# Designing a minibinder for the ThsB TIR-like domain

This site on the bacterial Thoeris protein ThsB, a TIR-like domain-containing protein, posed a problem of mixed chemistry. Tryptophans and aliphatic side chains lay among charged groups and loops with exposed backbone, so a binder had to cover greasy surface without stranding polar atoms away from water.

Target sequence: MSKEYNVFISHAWSYHSELEDLRRLIDARAYFKAEYSEVSRDKPINSISAPYIKTVLKKKILESNIIIGLAGMYASHSDWMEWELQTAFDNNIPIIGVVPRGALRISATVSSRAIEVVRWNTESIISAIRKNSI

Starting minibinder, 93 residues: DLSAALRLLSRLSVDELAEAFRRAFGAGPAVERVYAEFKRLVAEWKRTLPPEEFGRRVLRFLREHGFGTREIGFFLLEAEKVEERERAERARR

The two are predicted to dock like this:
Amino acid sequence: MSKEYNVFISHAWSYHSELEDLRRLIDARAYFKAEYSEVSRDKPINSISAPYIKTVLKKKILESNIIIGLAGMYASHSDWMEWELQTAFDNNIPIIGVVPRGALRISATVSSRAIEVVRWNTESIISAIRKNSI
Amino acid sequence: DLSAALRLLSRLSVDELAEAFRRAFGAGPAVERVYAEFKRLVAEWKRTLPPEEFGRRVLRFLREHGFGTREIGFFLLEAEKVEERERAERARR
């Protein structure tokens, strides 16, 4: 029986289409099972207060076996992706980086906190998840 | 809740909403066209729409430009911070 991995994908907004591509790539791999803990992009807004969204995201990060950082070097500068990665880092949730398809390098925000950075390749990503997950 | 989000958005000026956008999403080539369009449309909607419809249009704009629930949550957080800063400044006068 394969281990099921709770994966939180932290992505820069400009890579929202690559988020879906990454999920499809992982989900297509035989003999590997992941469940994704990030907030659904289409879920209706249920709260407007700062503590609510941060509380929800922190809970999802802390429930995860591994975090994937998905941002190329030219991603927009956003404090919120950095906050997600720092939250994982501070709470000893392992982080790996995946270089988005077509990107030259990963964002420094990701690489400075990641245990490992891999290219856009199914087996590299799956291997990194298996090796580094808690 | 949605109603509280709509009221928050209706209370903010165009400049305050633009600031919240910048704080939530930053700057850079990937976002500049959307930011410019956001400012232009928000200014128009402030003049032309009733408050609740204004807020719904702002949220729709964000969703139409690929901002999901997470990004919208961050935007609303930054909008709340901008409002709190303005309220605190007024109280000190």

All structures and binding outcomes here were computer predictions, not measurements. Each design made two swaps in the running best and was compared with it.

## Helix 5 and the neighboring loops

Design 1 made the swaps H65R and F74A and gave a large predicted loss. Binder F74, on helix 5, had rested against target L57 and W80, while H65, on helix 4, only grazed target W13. The variant could not be placed reliably. Removing the ring probably left a hydrophobic gap, although the two swaps were not separated.

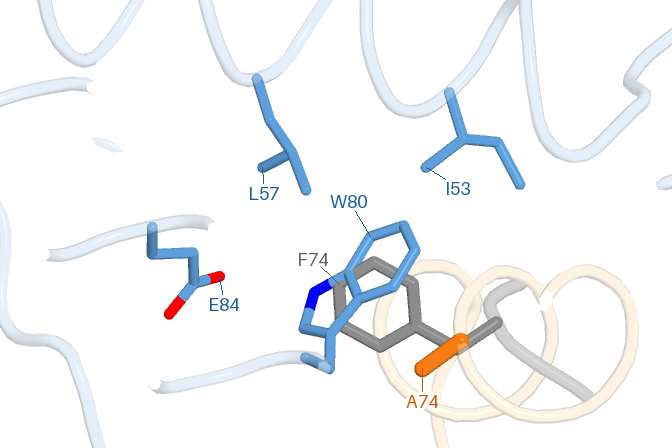
F74A near target I53, L57, W80 and E84, with the old side chain gray, the new one orange and target residues blue. In every panel, a dashed line is a polar contact in that particular model; the text goes by what most predictions agree on, which may be fewer bonds.

Design 2, V31S with R70H, brought a predicted loss. Binder R70 had hydrogen-bonded to target H11, leaned on L57 and formed a salt bridge with E84, while binder V31, on helix 3, touched target W13. No dependable pose emerged. Histidine may have lacked the reach and charge of arginine, and serine offered less nonpolar surface than valine.

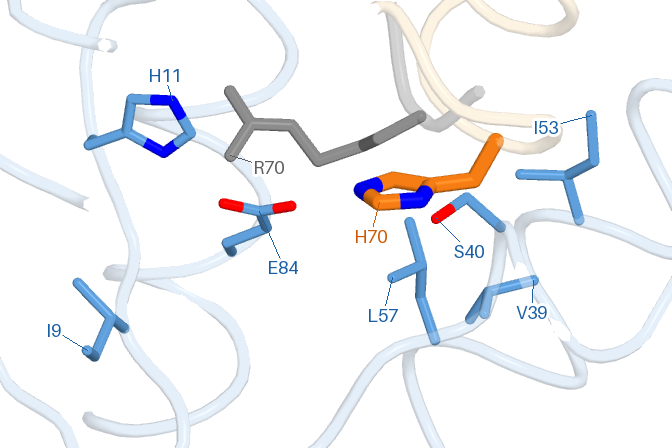
R70H with target H11, L57 and E84 among the surrounding residues.

In design 3, F74E and L77G produced a large predicted loss. Both original side chains had lain against target W80, with F74 also meeting target L57 and L77 meeting target A50. The new arrangement was uncertain, but a carboxylate and a glycine seemed poor cover for this nonpolar patch, and glycine may also have loosened the helix.

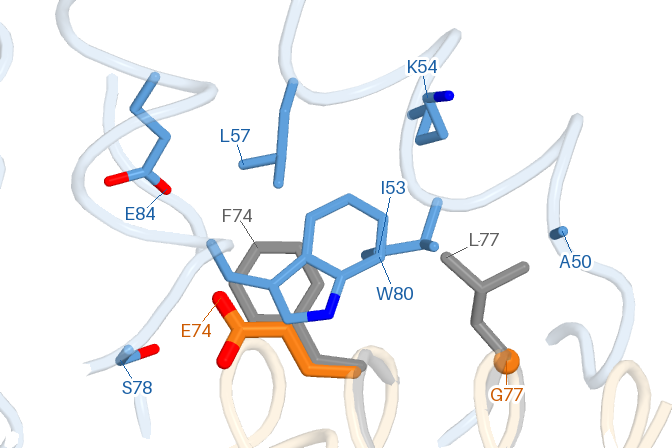
F74E and L77G, laid onto the earlier design's pose, near target A50, L57 and W80.

Design 4 combined F67W and E78Y, and the predicted loss was large. Binder F67, in the loop before helix 5, had sat against target W13, and binder E78 had hydrogen-bonded to target W80. Bulkier rings might have crowded either tryptophan, though there was no trustworthy pose to confirm it.

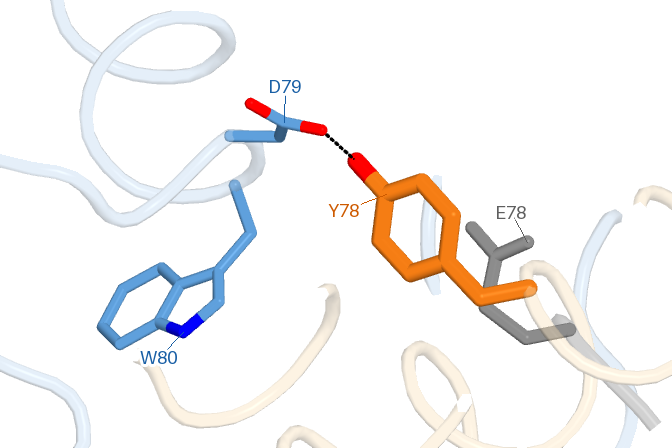
E78Y beside target D79 and W80.

## The rim around target W13 and W80

Design 5 introduced F25H and A30T and left predicted binding about unchanged. On helix 3, T30 settled against target S14 and hydrogen-bonded to the backbone of target S76, where alanine had made little contact. However, binder residue 25 lost its backbone hydrogen bond to target S76, and binder G66 lost one to target W13. The changes may have cancelled out, and the starting design remained the running best.

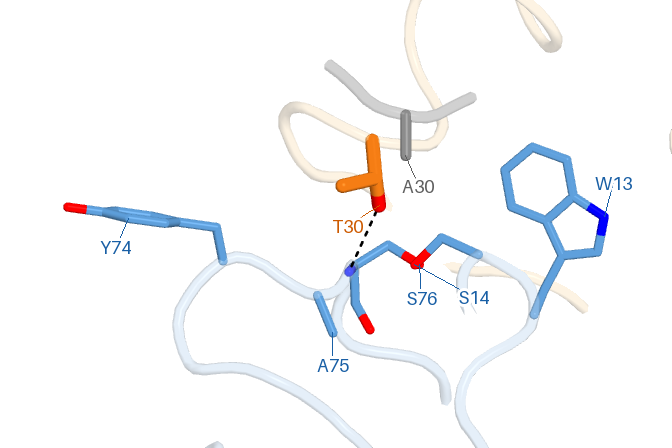
A30T near target W13, S14 and S76.

Design 6, G26E with A27S, delivered a large predicted gain. In the loop between helices 2 and 3, G26 had scarcely reached target H77. E26 fitted against target A12, W13, A75 and S78, hydrogen-bonding to the backbone of W13 and S14 and to the S14 side chain. Binder S27, like the alanine before it, made only glancing contact.

The glutamate looked like the main contributor, since a carboxylate is well suited to backbone amides and a serine hydroxyl, but it was not tested alone. Elsewhere, binder A30 closed in on target W13, while binder D1, F25 and R63 gave up hydrogen bonds. Both swaps were carried forward.

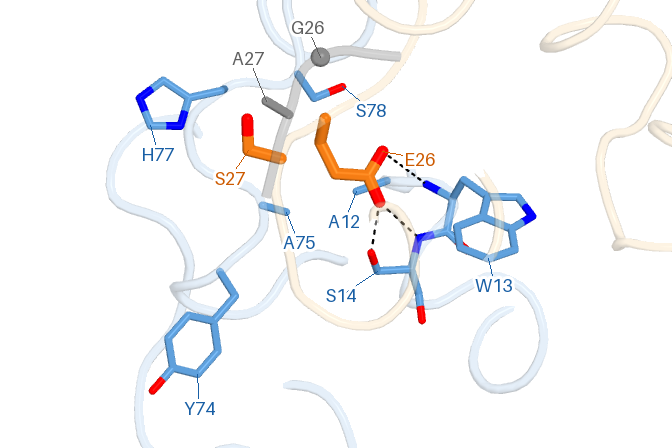
G26E and A27S among target A12, W13, S14, A75, H77 and S78.

Design 7 paired H65R with L77F for a predicted gain. Binder residue 65 kept its backbone hydrogen bond to target W13, which needed no particular side chain. F77 retained the leucine's contacts with target A50 and W80 and exchanged K54 for I53, while binder R70 slipped off target L57. The ring plausibly covered the hydrophobic patch more fully. Both swaps joined the running best, and the tolerance of H65R pointed to F74A as the likelier problem in design 1.

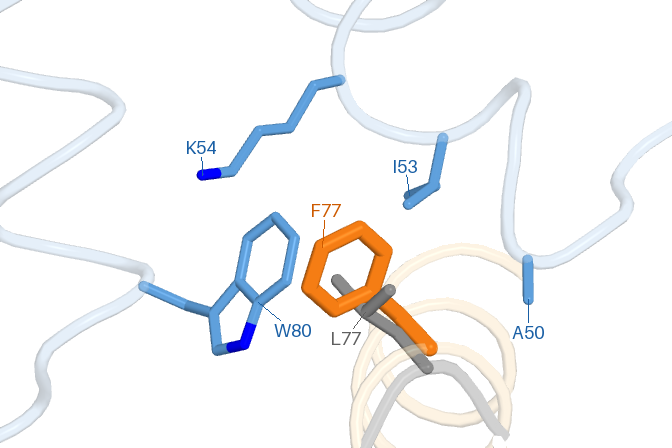
L77F with target A50, I53, K54 and W80.

Design 8 carried E26G and I72L and suffered a large predicted loss. Glycine removed the side chain that had bonded to target W13 and S14, and leucine reshaped a helix 5 residue that had touched target I45. The binder's placement became uncertain. The result fitted an anchoring role for E26, though I72L may have contributed.

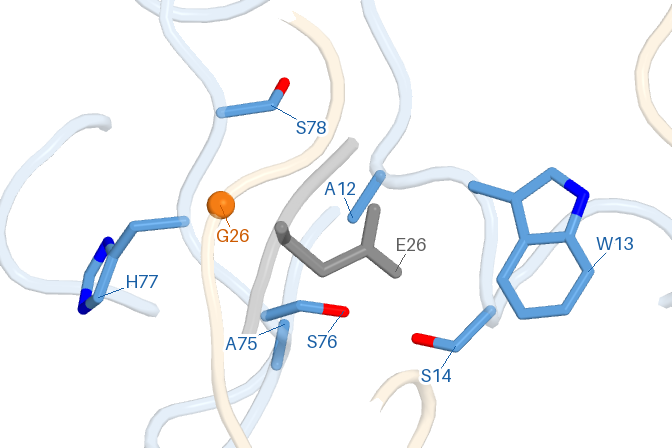
E26G near target A12, W13, S14 and S78.

## The N-terminus, helix 3 and the approach to helix 5

With D1E and V34S, design 9 showed a large predicted loss. Binder D1 had only brushed target N46 and S49, whereas V34, on helix 3, had pressed against target W13. No reliable pose was available. Putting a small polar residue beside the indole seemed a likelier cause than lengthening the terminal acid.

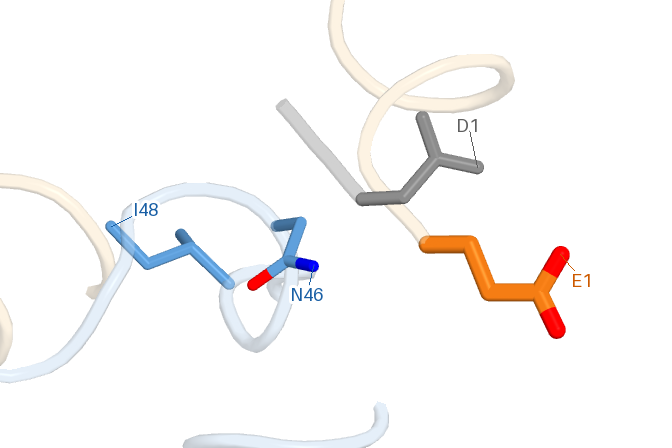
D1E beside target N46 and I48.

Design 10 made F67V and E71S, at a large predicted loss. V67 still touched target W13, but S71 had no stable partner where the glutamate had lain against target H11. Binder F25 moved onto W13 as binder A30 left it. Both new side chains were smaller and probably filled the space around target H11 and W13 less completely.

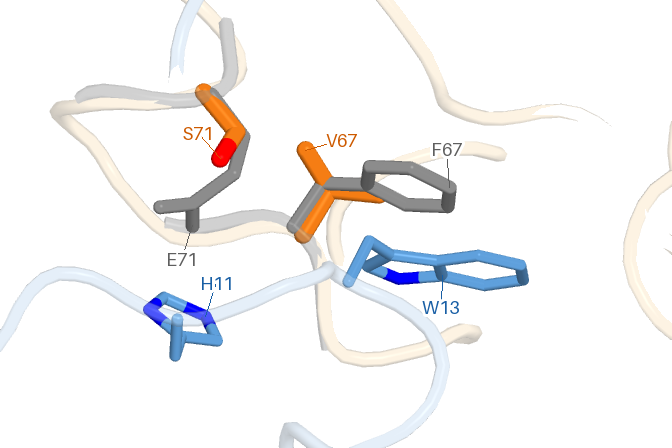
F67V and E71S with target H11 and W13.

In design 11, A30R and G73L yielded a predicted gain. Binder A30 had touched target W13, but R30 instead lay along target S14, hydrogen-bonded to its backbone and formed a salt bridge with target E18. On helix 5, L73 met target I48, A50 and I53, filling space that glycine had left nearly empty. Binder R63 also gained hydrogen bonds to the backbone of target R41 and K43, and binder G66 regained its bond to W13.

Either the new charge pair or the added nonpolar burial could have helped. Both swaps were kept in the running best.

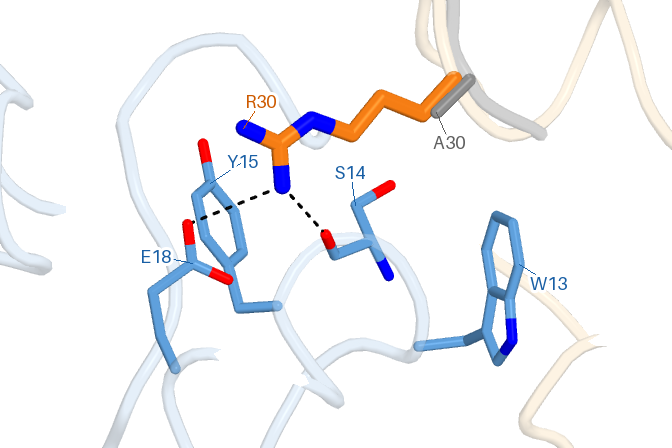
A30R near target W13, S14, Y15 and E18.

## The hydrophobic face of helix 5 and its flanks

Design 12, F67W with F74H, ended in a large predicted loss. Binder F74 had been nestled among target I53, L57 and W80, and binder F67 against target W13. The variant had no convincing placement. Histidine was perhaps too polar for that hollow, but F67W had also been part of design 4 and remained equally suspect.

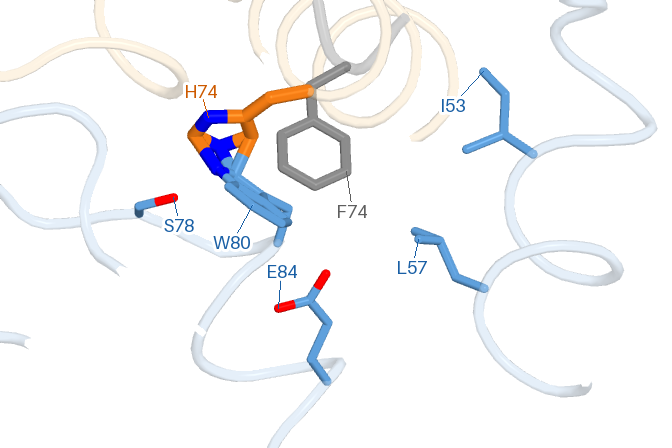
F74H among target I53, L57, W80 and E84.

Design 13 brought in L73R and L76F and registered a predicted loss. R73 still reached target I48 and I53 but no longer A50, while F76 met target I48 from a previously marginal position. Binder L2 picked up target I45 and binder E71 bonded to target H11, yet the hydrogen bonds that binder R63 and G66 had gained in design 11 disappeared. The added contacts apparently did not offset those losses and the cost of a charge beside isoleucines.

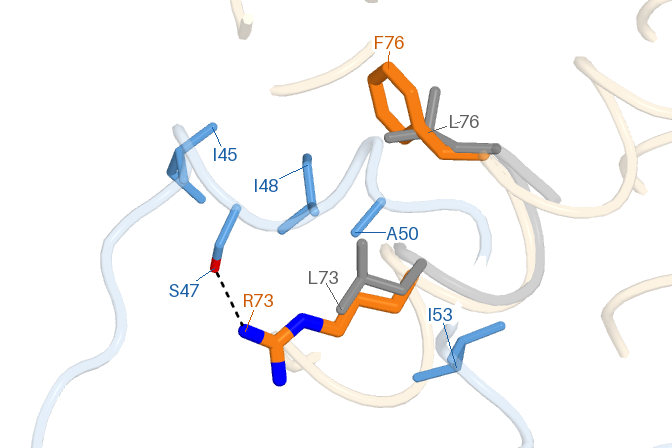
L73R and L76F near target I45, I48, A50 and I53.

For design 14, E26D and L73A meant a large predicted loss. D26 preserved the hydrogen bonds to target W13 and S14 but no longer nestled against W13 or S78, and A73 reached only target I53. Binder S27 lost its backbone pairing with target S76, and binder T69 loosened its hold on target R41 and K43. Each swap kept the chemical class while shortening the side chain, which suggested that reach mattered at one or both positions.

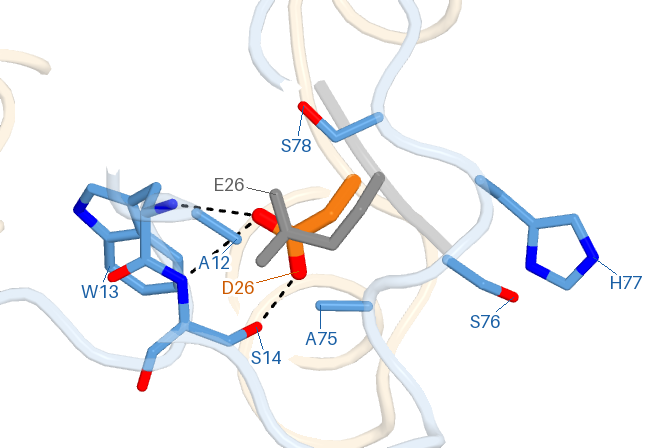
E26D with target A12, W13, S14, A75 and S78.

Design 15 combined T69L and F74A, giving a large predicted loss. L69 kept the threonine's packing with target V39, K43 and I45 but lost its hydrogen bonds to the R41 and K43 backbone. A74 touched target W80 and fell short of I53 and L57. Binder R70 also lost a bond to target H11, and binder F77 left target P51. The missing hydroxyl and the missing ring were both plausible causes.

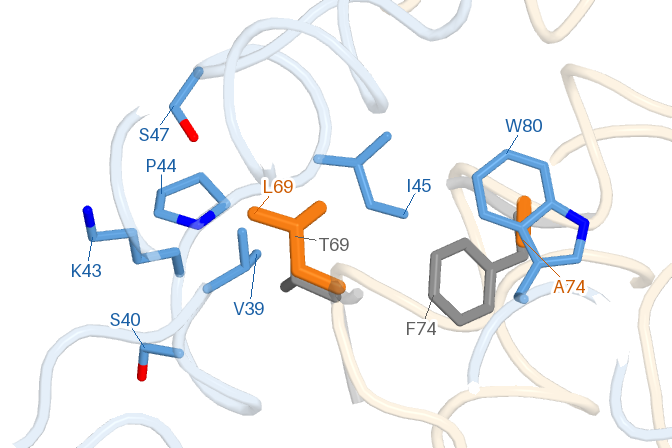
T69L and F74A with target V39, K43, I45 and W80.

Design 16, A24Y with F77M, came out as a large predicted loss. On helix 2, Y24 leaned on target W80, which alanine had hardly reached. M77 held W80 but traded target P51 and I53 for K54. Binder S27 lost its backbone pairing with target S76, and binder R30 its packing against target S14. Like the original leucine, methionine missed I53, hinting that a ring suited position 77 better.

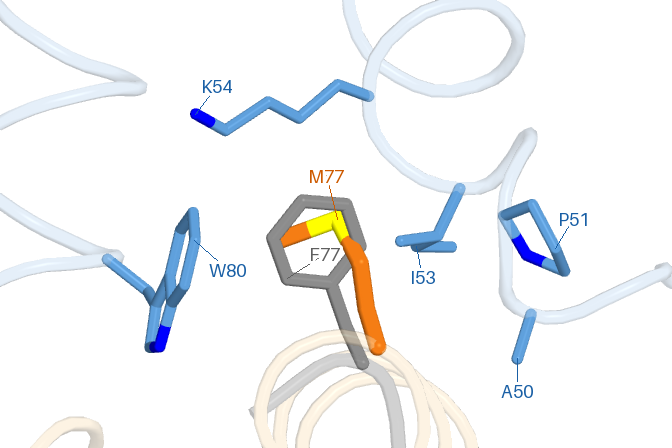
F77M near target P51, I53, K54 and W80.

## Polar contacts at target H11, S14 and R41

In design 17, V31L and R70F led to a large predicted loss. Binder R70 had linked target H11 and E84 through hydrogen bonds and a salt bridge, neither of which a phenyl ring could supply. Binder V31 had touched target W13, where leucine may have fitted less well. Without a credible pose, both explanations stayed tentative.

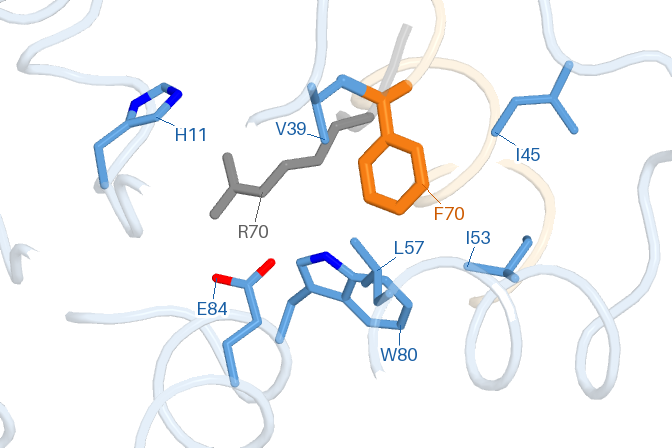
R70F among target H11, I53, L57 and E84.

Design 18 made R23Y and R70L, and a large predicted loss followed. Binder R23, on helix 2, had only skimmed target W80, so the removal of R70's bonds to target H11 and E84 seemed the stronger explanation. The variant's position was unresolved. Histidine, phenylalanine and leucine all lacked arginine's long, charged side chain, though none was tried alone.

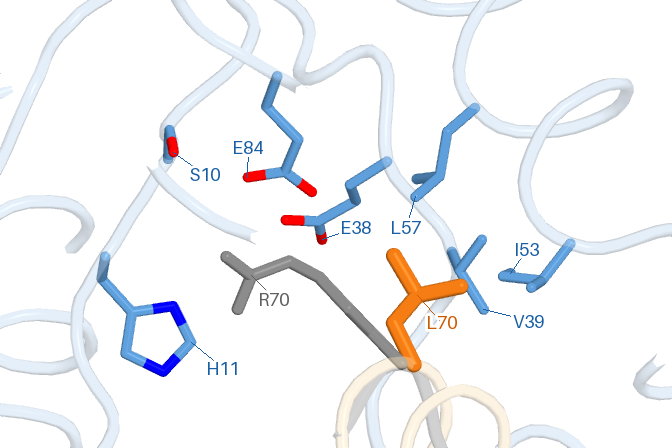
R70L, laid onto the earlier design's pose, near target H11, L57 and E84.

Design 19 paired E26Y with T69V and incurred a large predicted loss. Binder E26 had hydrogen-bonded to target W13 and S14, and binder T69 to the backbone of target R41 and K43. The complex could not be modelled with confidence. Tyrosine was probably a poor fit for the carboxylate's niche, and valine copied threonine's shape without its hydroxyl.

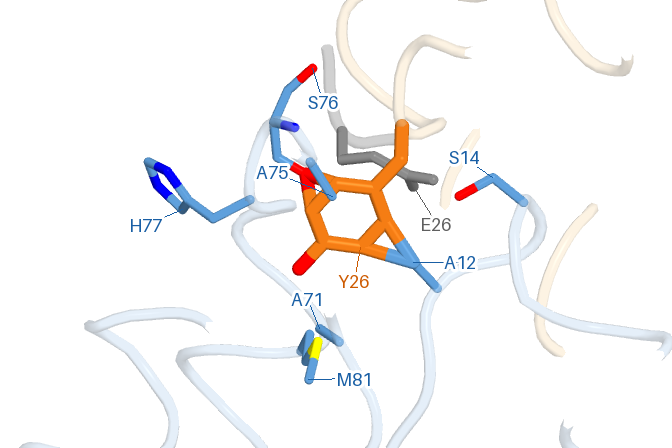
E26Y near target A12, S14, A75 and S76.

## The whole interface

The overall best was design 11, which carried G26E, A27S, A30R, H65R, G73L and L77F. It showed a large predicted gain over the start, and its interface was modelled with confidence.

Final sequence: DLSAALRLLSRLSVDELAEAFRRAFESGPRVERVYAEFKRLVAEWKRTLPPEEFGRRVLRFLRERGFGTREILFFLFEAEKVEERERAERARR

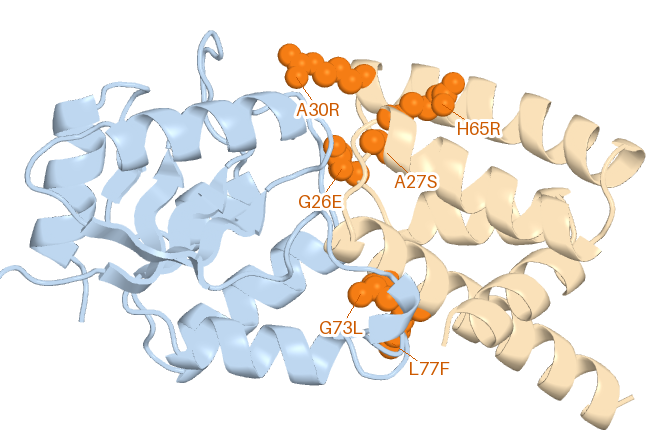
The final complex, with the target pale blue, the binder pale orange and side chains that differ from the start as orange spheres.

Because swaps came in pairs, preferences at single positions remained inferences. The predictions favored a broad nonpolar face on binder helix 5, with leucine at 73 and phenylalanines at 74 and 77 covering target I48, A50, P51, I53, L57 and W80. They also favored keeping binder V31, V34 and F67 around target W13.

Among polar contacts, the predictions favored side chains with the reach to meet specific partners: glutamate at binder 26 for target W13 and S14, threonine at 69 for the backbone of target R41 and K43, and arginine at 70 for target H11 and E84. Binder R30 and E71 added salt bridges to target E18 and R41, respectively. The changes to avoid, by these predictions, were shrinking the hydrophobic face or putting charge on it, resizing F67, shortening E26, and replacing the polar anchors with side chains unable to make the same hydrogen bonds.